# Nanobody mutations against an ABM domain-containing protein

The target is an ABM domain-containing protein from Alteromonadales.

Target sequence: MITVLFRWDIKPQYEQAFKEGWSEIIHRNIEKYGALGSRLHKTHDNQWISYSQWSSEQHYKNAQNCQDKHEQARIKMVTAIQKSYEPIIMVPMLDHLLASETSIPQLLP

Starting nanobody, numbered sequentially along the chain: QVQLVESGGALVQPGGSLRLSCAASGFTSRIKFMRWYRQAPGKEREWVAGMLLDSGATSYEDSVKGRFTISRDDARNTVYLQMNSLKPEDTAVYYCNVLEGNEYWGQGTQVTVSS

Modelled complex:
């Protein structure tokens, strides 16, 4: 298992389009490419950060290089992006996360 | 040196048509996203249309759907915005924009729709 951190600066007027496009891509990645789930976060200075889990680095690479571009979702995200940062690939070293019924809202497209 | 140059802005009557061009240079072959923005006097710059250059897929802001069309000429490294059925509210400076990590902007071209 690996984790990947993505960061973006997002134009505030297009945040809904970003959330919709991001959610569609994550759903596809879980269904087809071995993604284990993701969480999307917003900072107080309007930077957006996703924390994504993958079965392996190869599963992540396959998703990044797929011919299925999911074009409508991609263009929704890209419309909102002001800046994209280099992704950070991480290996979990210790895990003290609780299995939780966290009431973080699941955003629907 | 990265450079985007817009051209084709003009004064046109309502209902008229205009084609804007954006010539890109100094970018690597990895340009994947091209966007058109506009800024009307006293307003914030707003997104108008975008194209995924790897697939040709396009998307448009609701007020321009059916009137504006993005196209490209790969041989000339140029992207176009065809604007039909122009309205006074389309009056703005139009900007070409490329997202490649950061945003890159052209200088803009003035479009004025007035009778």

Every structure and binding effect described here is computed, not measured.

## p.Phe33Tyr, p.Arg35His and p.Ser55Asp

This mutant ranks far worse than the starting nanobody, which remains the incumbent. In the starting binder's CDR1, Phe33 rests on target Val78, and Arg35 hydrogen-bonds to the backbone of target Val78 and Ile81. In CDR2, Ser55 lies against target Glu71, which might repel an aspartate. The mutant cannot be placed reliably, however, and no single mutation can be blamed.

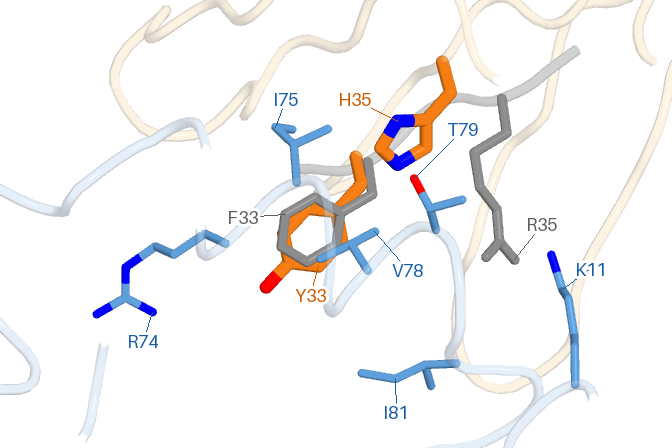
Close-up of p.Phe33Tyr and p.Arg35His near target Lys11, Val78 and Ile81, with old side chains gray, new ones orange and target residues blue. The close-ups each come from a single predicted structure, whose polar contacts are dashed; the text counts only contacts that most of the models share.

## p.Arg35Met

Predicted affinity increases, and this mutant becomes the incumbent. Binder Arg35 makes its backbone hydrogen bonds while holding a positive charge close to target Lys11. Methionine gives up those bonds for nonpolar contact with target Val78, and relief of the repulsion probably helps. Elsewhere, binder Tyr37 gains a hydrogen bond to the target Thr79 backbone, and binder Thr58 and Ser59 bond to target Gln72.

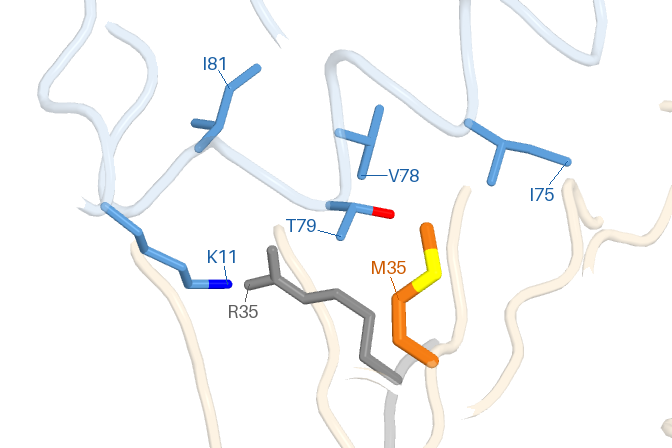
The p.Arg35Met site with target Lys11, Val78 and Ile81.

## p.Ser55Lys, p.Ser59Leu and p.Glu103Tyr

The calculation strongly disfavors this combination and finds no dependable binding mode. In the incumbent, Ser55 and Ser59 hydrogen-bond to target Glu71 and Gln72, respectively, while Glu103 in CDR3 forms a salt bridge with target Lys11. Leucine cannot make a side-chain hydrogen bond and tyrosine lacks the charge, so there are several possible causes.

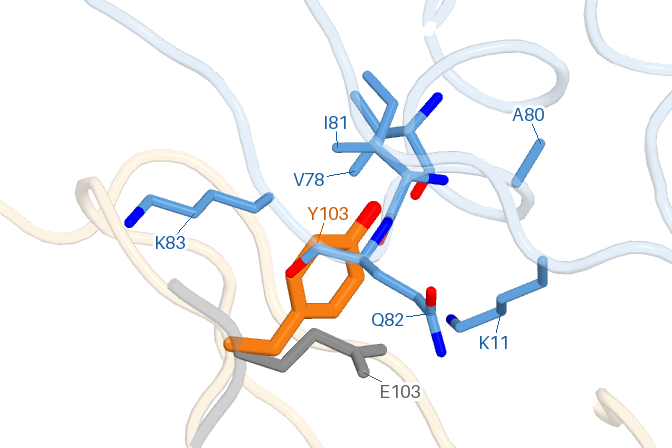
The p.Glu103Tyr variant laid onto the earlier design's pose, near target Lys11 and Gln82.

## p.Leu52Ser

The mutant ranks better and takes over as incumbent, keeping Met35. Binder Leu52 in CDR2 leans on target Glu71, Arg74 and Ile75, whereas serine hydrogen-bonds to Glu71. Binder Phe33 now reaches target Arg74 and Ile75, and Met35 also reaches Ile75. A small hydroxyl side chain apparently suits the carboxylate and lets its neighbors settle against the helix, outweighing the lost salt bridge between binder Asp54 and target Arg74.

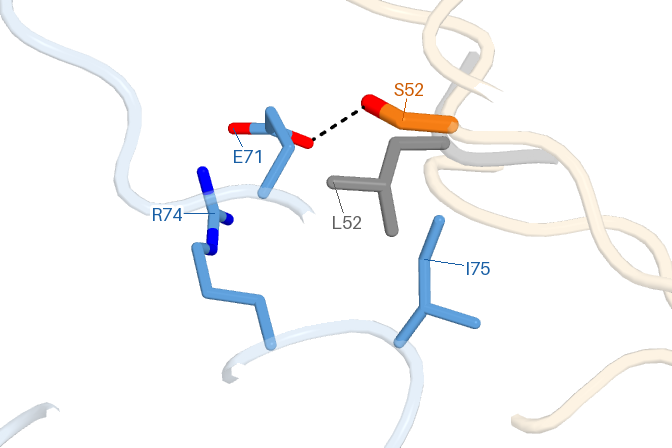
Close-up of p.Leu52Ser beside target Glu71, Arg74 and Ile75.

## p.Phe33Ile

Predicted affinity decreases sharply. Isoleucine meets the same target residues as phenylalanine, Arg74, Ile75 and Val78, so the local contacts do not explain the drop. A flat ring may cover this helical surface better than a branched chain. Farther away, binder Glu103 loses its backbone hydrogen bond to target Gln82, and binder Asn102 leaves target Lys83.

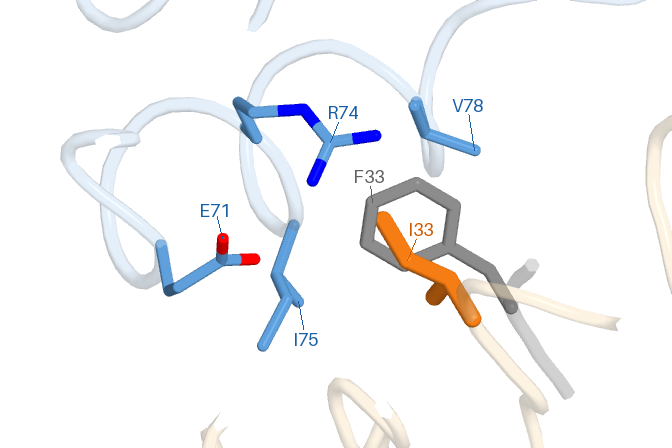
The p.Phe33Ile site facing target Arg74, Ile75 and Val78.

## p.Leu99Phe

This CDR3 mutation ranks far below the incumbent. Binder Leu99 sits on target Val78 and Ile81, and phenylalanine keeps both while extending to Lys83 and Ser84. Meanwhile binder Asn102 and Glu103 lose their contacts with target Lys83 and Gln82. The larger ring probably disturbs how CDR3 lies along the target strand.

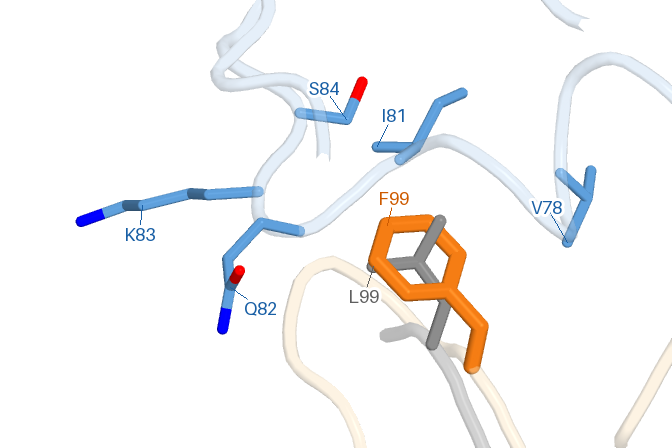
Close-up of p.Leu99Phe with target Val78, Ile81, Lys83 and Ser84.

## p.Ser55Gly, p.Ser59Gly and p.Gly101Ala

The mutant is disfavored by the calculation. Binder Gly55 no longer holds against target Glu71, and Gly59 only grazes Gln72 and Ile75, where serine rested on Ile75. In CDR3, Ala101 preserves glycine's backbone hydrogen bond with target Ser84. The thinner CDR2 contact is a plausible cause, though a cost from the alanine cannot be excluded.

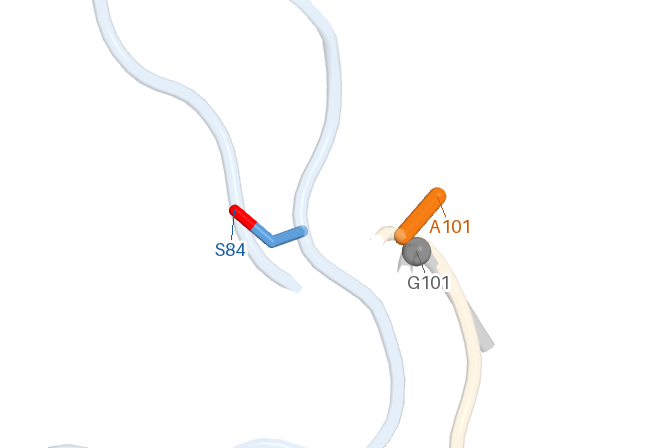
The p.Gly101Ala site next to target Ser84.

## p.Glu103His

Predicted affinity falls steeply, and the complex has no trustworthy pose. Binder Glu103 pairs with target Lys11 and lies against Gln82, to which it also bonds backbone to backbone. Histidine cannot supply a negative charge. Since this mutation stands alone, it points to the glutamate, and probably its salt bridge, as an anchor.

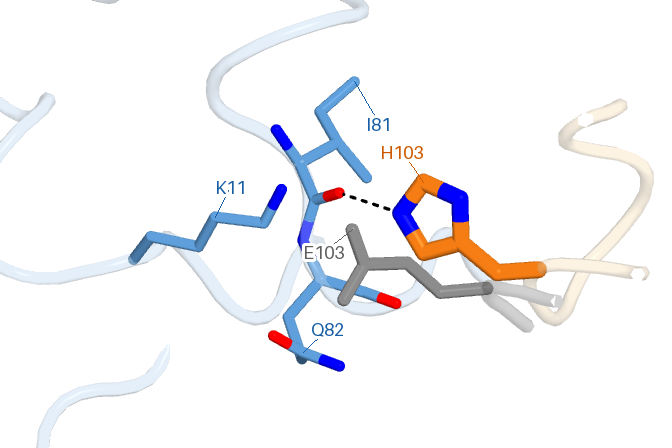
Close-up of p.Glu103His with target Lys11, Ile81 and Gln82.

## p.Ser52Phe

Here the ranking is much worse. Phenylalanine trades serine's hydrogen bond to target Glu71 for packing against Glu71, Arg74 and Ile75, much as leucine did. Binder Phe33 loses target Arg74, and framework residues Tyr37 and Trp47 lose hydrogen bonds to target Thr79 and Tyr14, respectively. Bulk here seems to unsettle the wider interface.

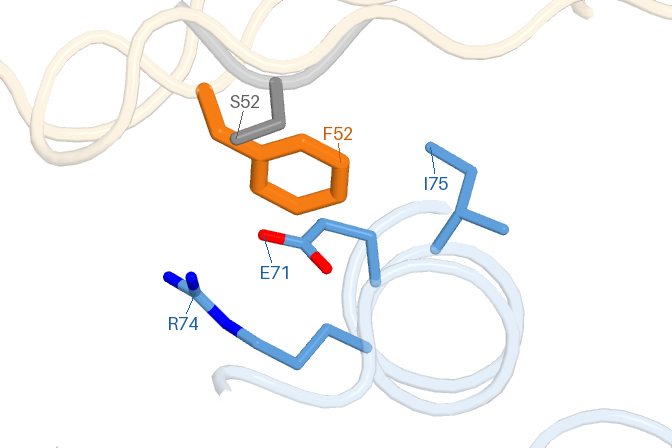
The p.Ser52Phe site against target Glu71, Arg74 and Ile75.

## p.Met35Arg, p.Ser52Leu and p.Gly101Asn

The calculation heavily disfavors this mutant, which undoes both retained mutations. Binder Arg35 is again near target Lys11, and Leu52 cannot make serine's bond to target Glu71. The salt bridge from binder Asp54 to target Arg74 returns without rescuing the design. Binder Asn101 keeps the backbone bond with target Ser84, and its own effect cannot be separated from the reversions.

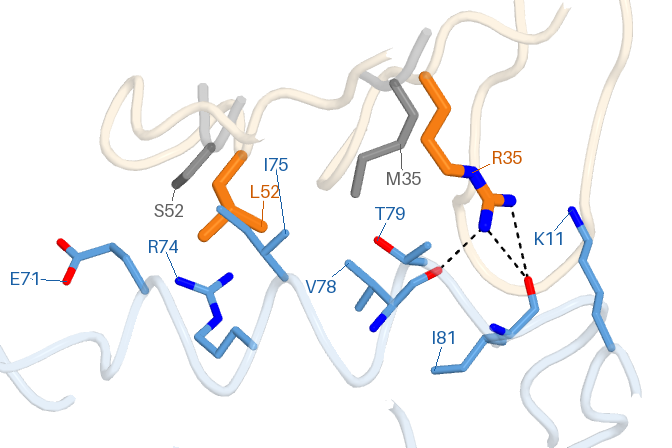
Close-up of p.Met35Arg and p.Ser52Leu with target Lys11, Glu71, Ile75 and Val78.

## p.Ser55Thr

Predicted affinity is essentially unchanged, so the incumbent stays. Binder Thr55 lies against target Glu71 just as serine does. The hydroxyl is preserved, and the added methyl group appears to be tolerated without contributing much.

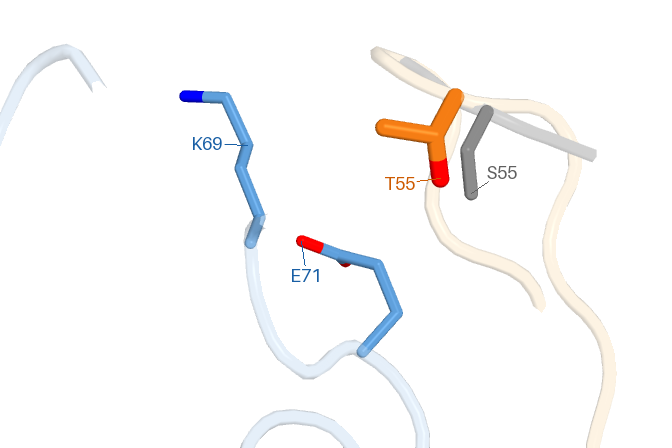
The p.Ser55Thr site near target Lys69 and Glu71.

## p.Asp54Glu, p.Ser59Ala and p.Glu103Trp

This mutant ranks far worse, and its placement is uncertain. In the incumbent, Asp54 only brushes target Lys69, while Ser59 rests on target Ile75. Tryptophan at binder position 103 removes the charge that pairs with target Lys11. That could suffice, judging from the histidine mutant, but the effects are not isolated here.

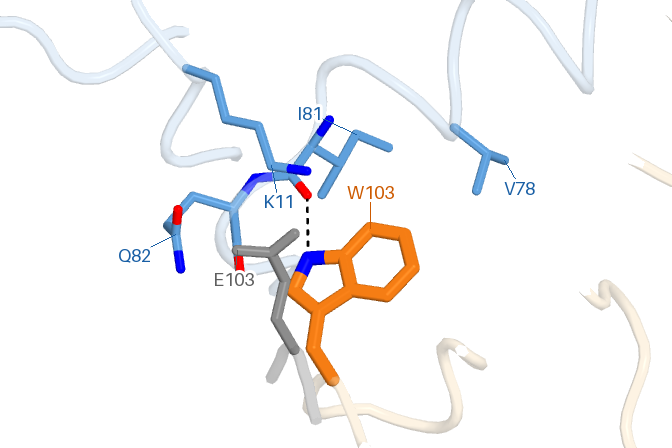
Close-up of p.Glu103Trp with target Lys11, Ile81 and Gln82.

## p.Phe33Tyr, p.Ser55Thr and p.Glu100Leu

The calculation favors this mutant, and all three mutations join Met35 and Ser52 in the new incumbent. Binder Tyr33 keeps a ring on target Ile75 and Val78, leaves Arg74, and hydrogen-bonds to Glu71. Binder Thr55 now bonds to Glu71 too. Position 100 in CDR3 has no lasting target contact as either glutamate or leucine.

The hydroxyls gathered around target Glu71 offer a reasonable explanation, but no mutation can take sole credit. Thr55 was neutral alone, and Tyr33 also appeared in the poorly ranked first mutant, with different partners.

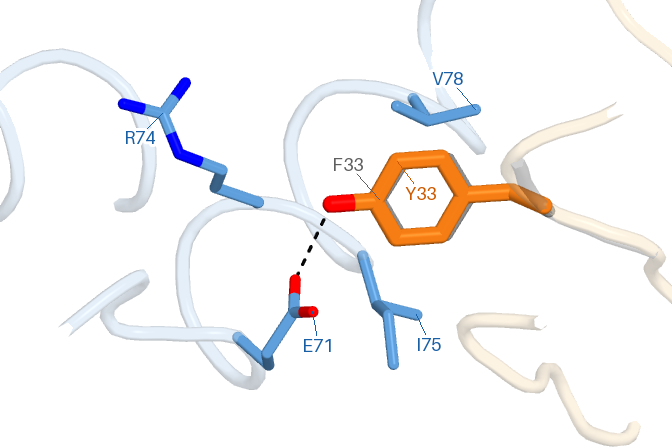
The p.Phe33Tyr site with target Glu71, Arg74, Ile75 and Val78.

## p.Ser52Gln

A large decrease in predicted affinity follows. Glutamine still touches target Glu71 but loses serine's hydrogen bond. Binder Thr55 also loses its bond to Glu71, and Ser59 its bond to target Gln72. Polarity alone seems insufficient: like leucine and phenylalanine, glutamine is probably too large for this spot.

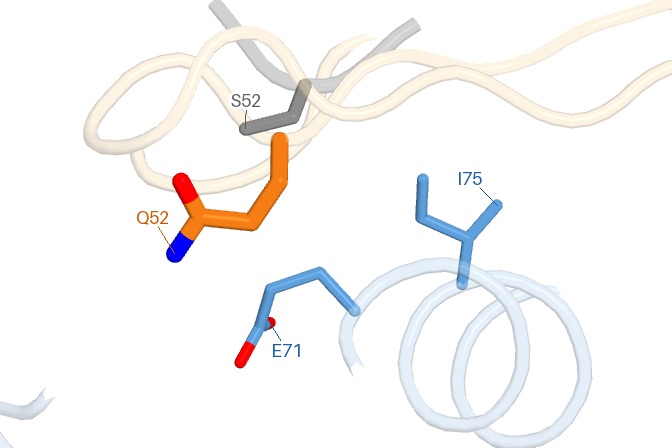
Close-up of p.Ser52Gln beside target Glu71 and Ile75.

## p.Leu99Tyr

The mutant ranks much worse than the incumbent. Tyrosine keeps leucine's contacts with target Val78 and Ile81 and adds hydrogen bonding to the side chain and backbone of Ser84. Across the interface, though, binder Tyr33 loses its packing against target Glu71, and Thr55 its bond to that residue. As with phenylalanine, a ring here appears to gain local contact at the expense of the overall fit.

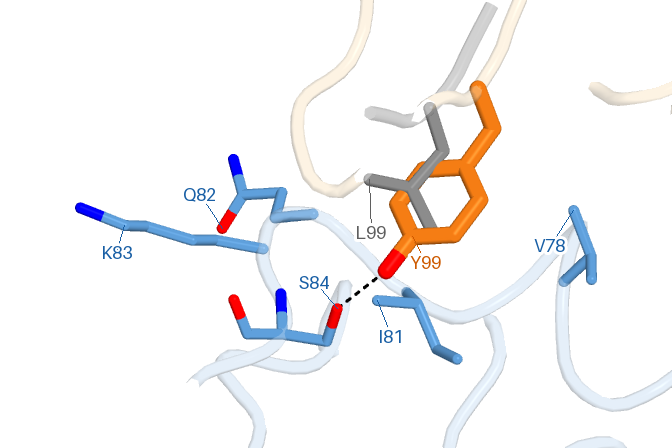
The p.Leu99Tyr site with target Val78, Ile81 and Ser84.

## p.Ala57Leu, p.Ser59Gln and p.Glu103Leu

Predicted affinity drops markedly, with no reliable docking arrangement. Binder Ala57 sits against target Glu71, and Ser59 against target Gln72 and Ile75, so larger side chains might crowd the helix. Leucine at binder position 103 also forfeits the salt bridge to target Lys11, which makes the CDR2 mutations hard to judge.

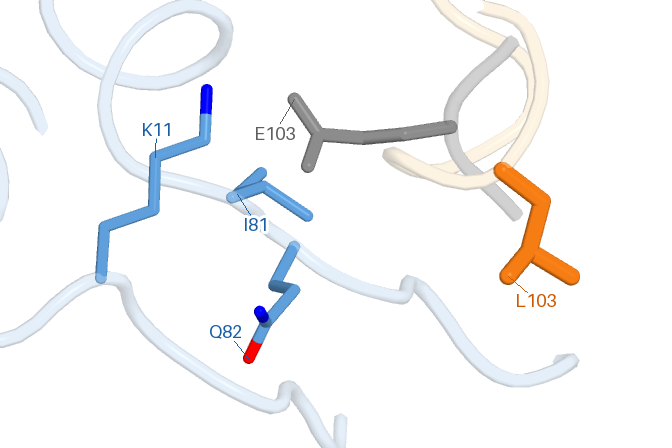
The p.Glu103Leu variant laid onto the earlier design's pose, near target Lys11, Ile81 and Gln82.

## p.Ser59Val, p.Asn102Tyr and p.Glu103Val

This combination is strongly disfavored and yields no convincing pose. Binder Val59 lacks the hydroxyl for bonding to target Gln72, and Val103 lacks the charge for target Lys11. Binder Asn102 has only marginal contact with target Gln82 and Lys83, and the effect of tyrosine there remains unresolved.

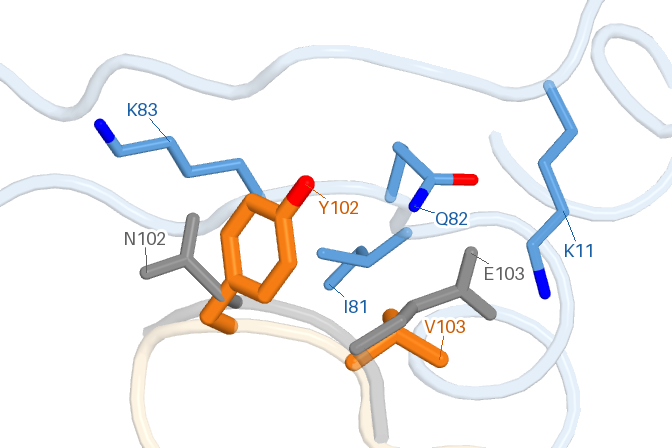
Close-up of p.Glu103Val and p.Asn102Tyr with target Lys11, Gln82 and Lys83.

## The final design and what the predictions favor

The best design carries p.Phe33Tyr, p.Arg35Met, p.Leu52Ser, p.Ser55Thr and p.Glu100Leu. It ranks far better than the starting nanobody, and its interface is predicted with confidence.

Final sequence: QVQLVESGGALVQPGGSLRLSCAASGFTSRIKYMMWYRQAPGKEREWVAGMSLDTGATSYEDSVKGRFTISRDDARNTVYLQMNSLKPEDTAVYYCNVLLGNEYWGQGTQVTVSS

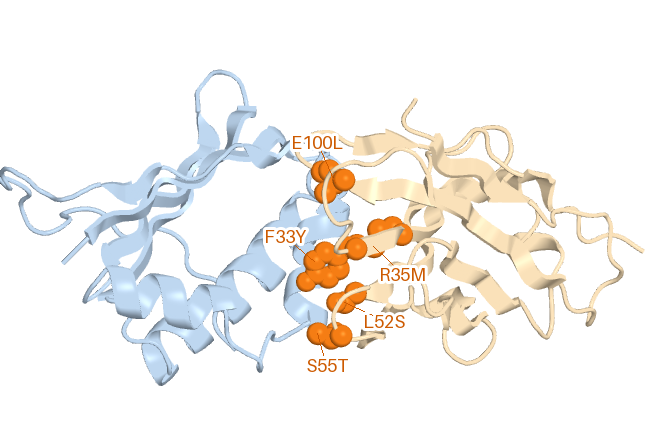
The whole final complex, with the target pale blue, the binder pale orange and side chains that differ from the start as orange spheres.

Around target Glu71, the predictions favor hydroxyl groups: a small serine at binder position 52, accompanied by Tyr33 and Thr55. Against the nonpolar patch of target Ile75, Val78 and Ile81, they favor an aromatic ring at binder position 33, uncharged methionine at 35 and leucine at 99.

Target Lys11 calls for the negative charge of binder Glu103, as every mutant lacking it loses a dependable pose. Framework Tyr37 and Trp47, CDR2 Thr58 and Ser59, and the backbone of Gly101 supply further hydrogen bonds, though none was tested alone.

The calculations argue against arginine at binder position 35, larger side chains at 52, isoleucine at 33, aromatic rings at 99 and replacement of Glu103. On this target, extra local contact is often disfavored when it costs interactions elsewhere.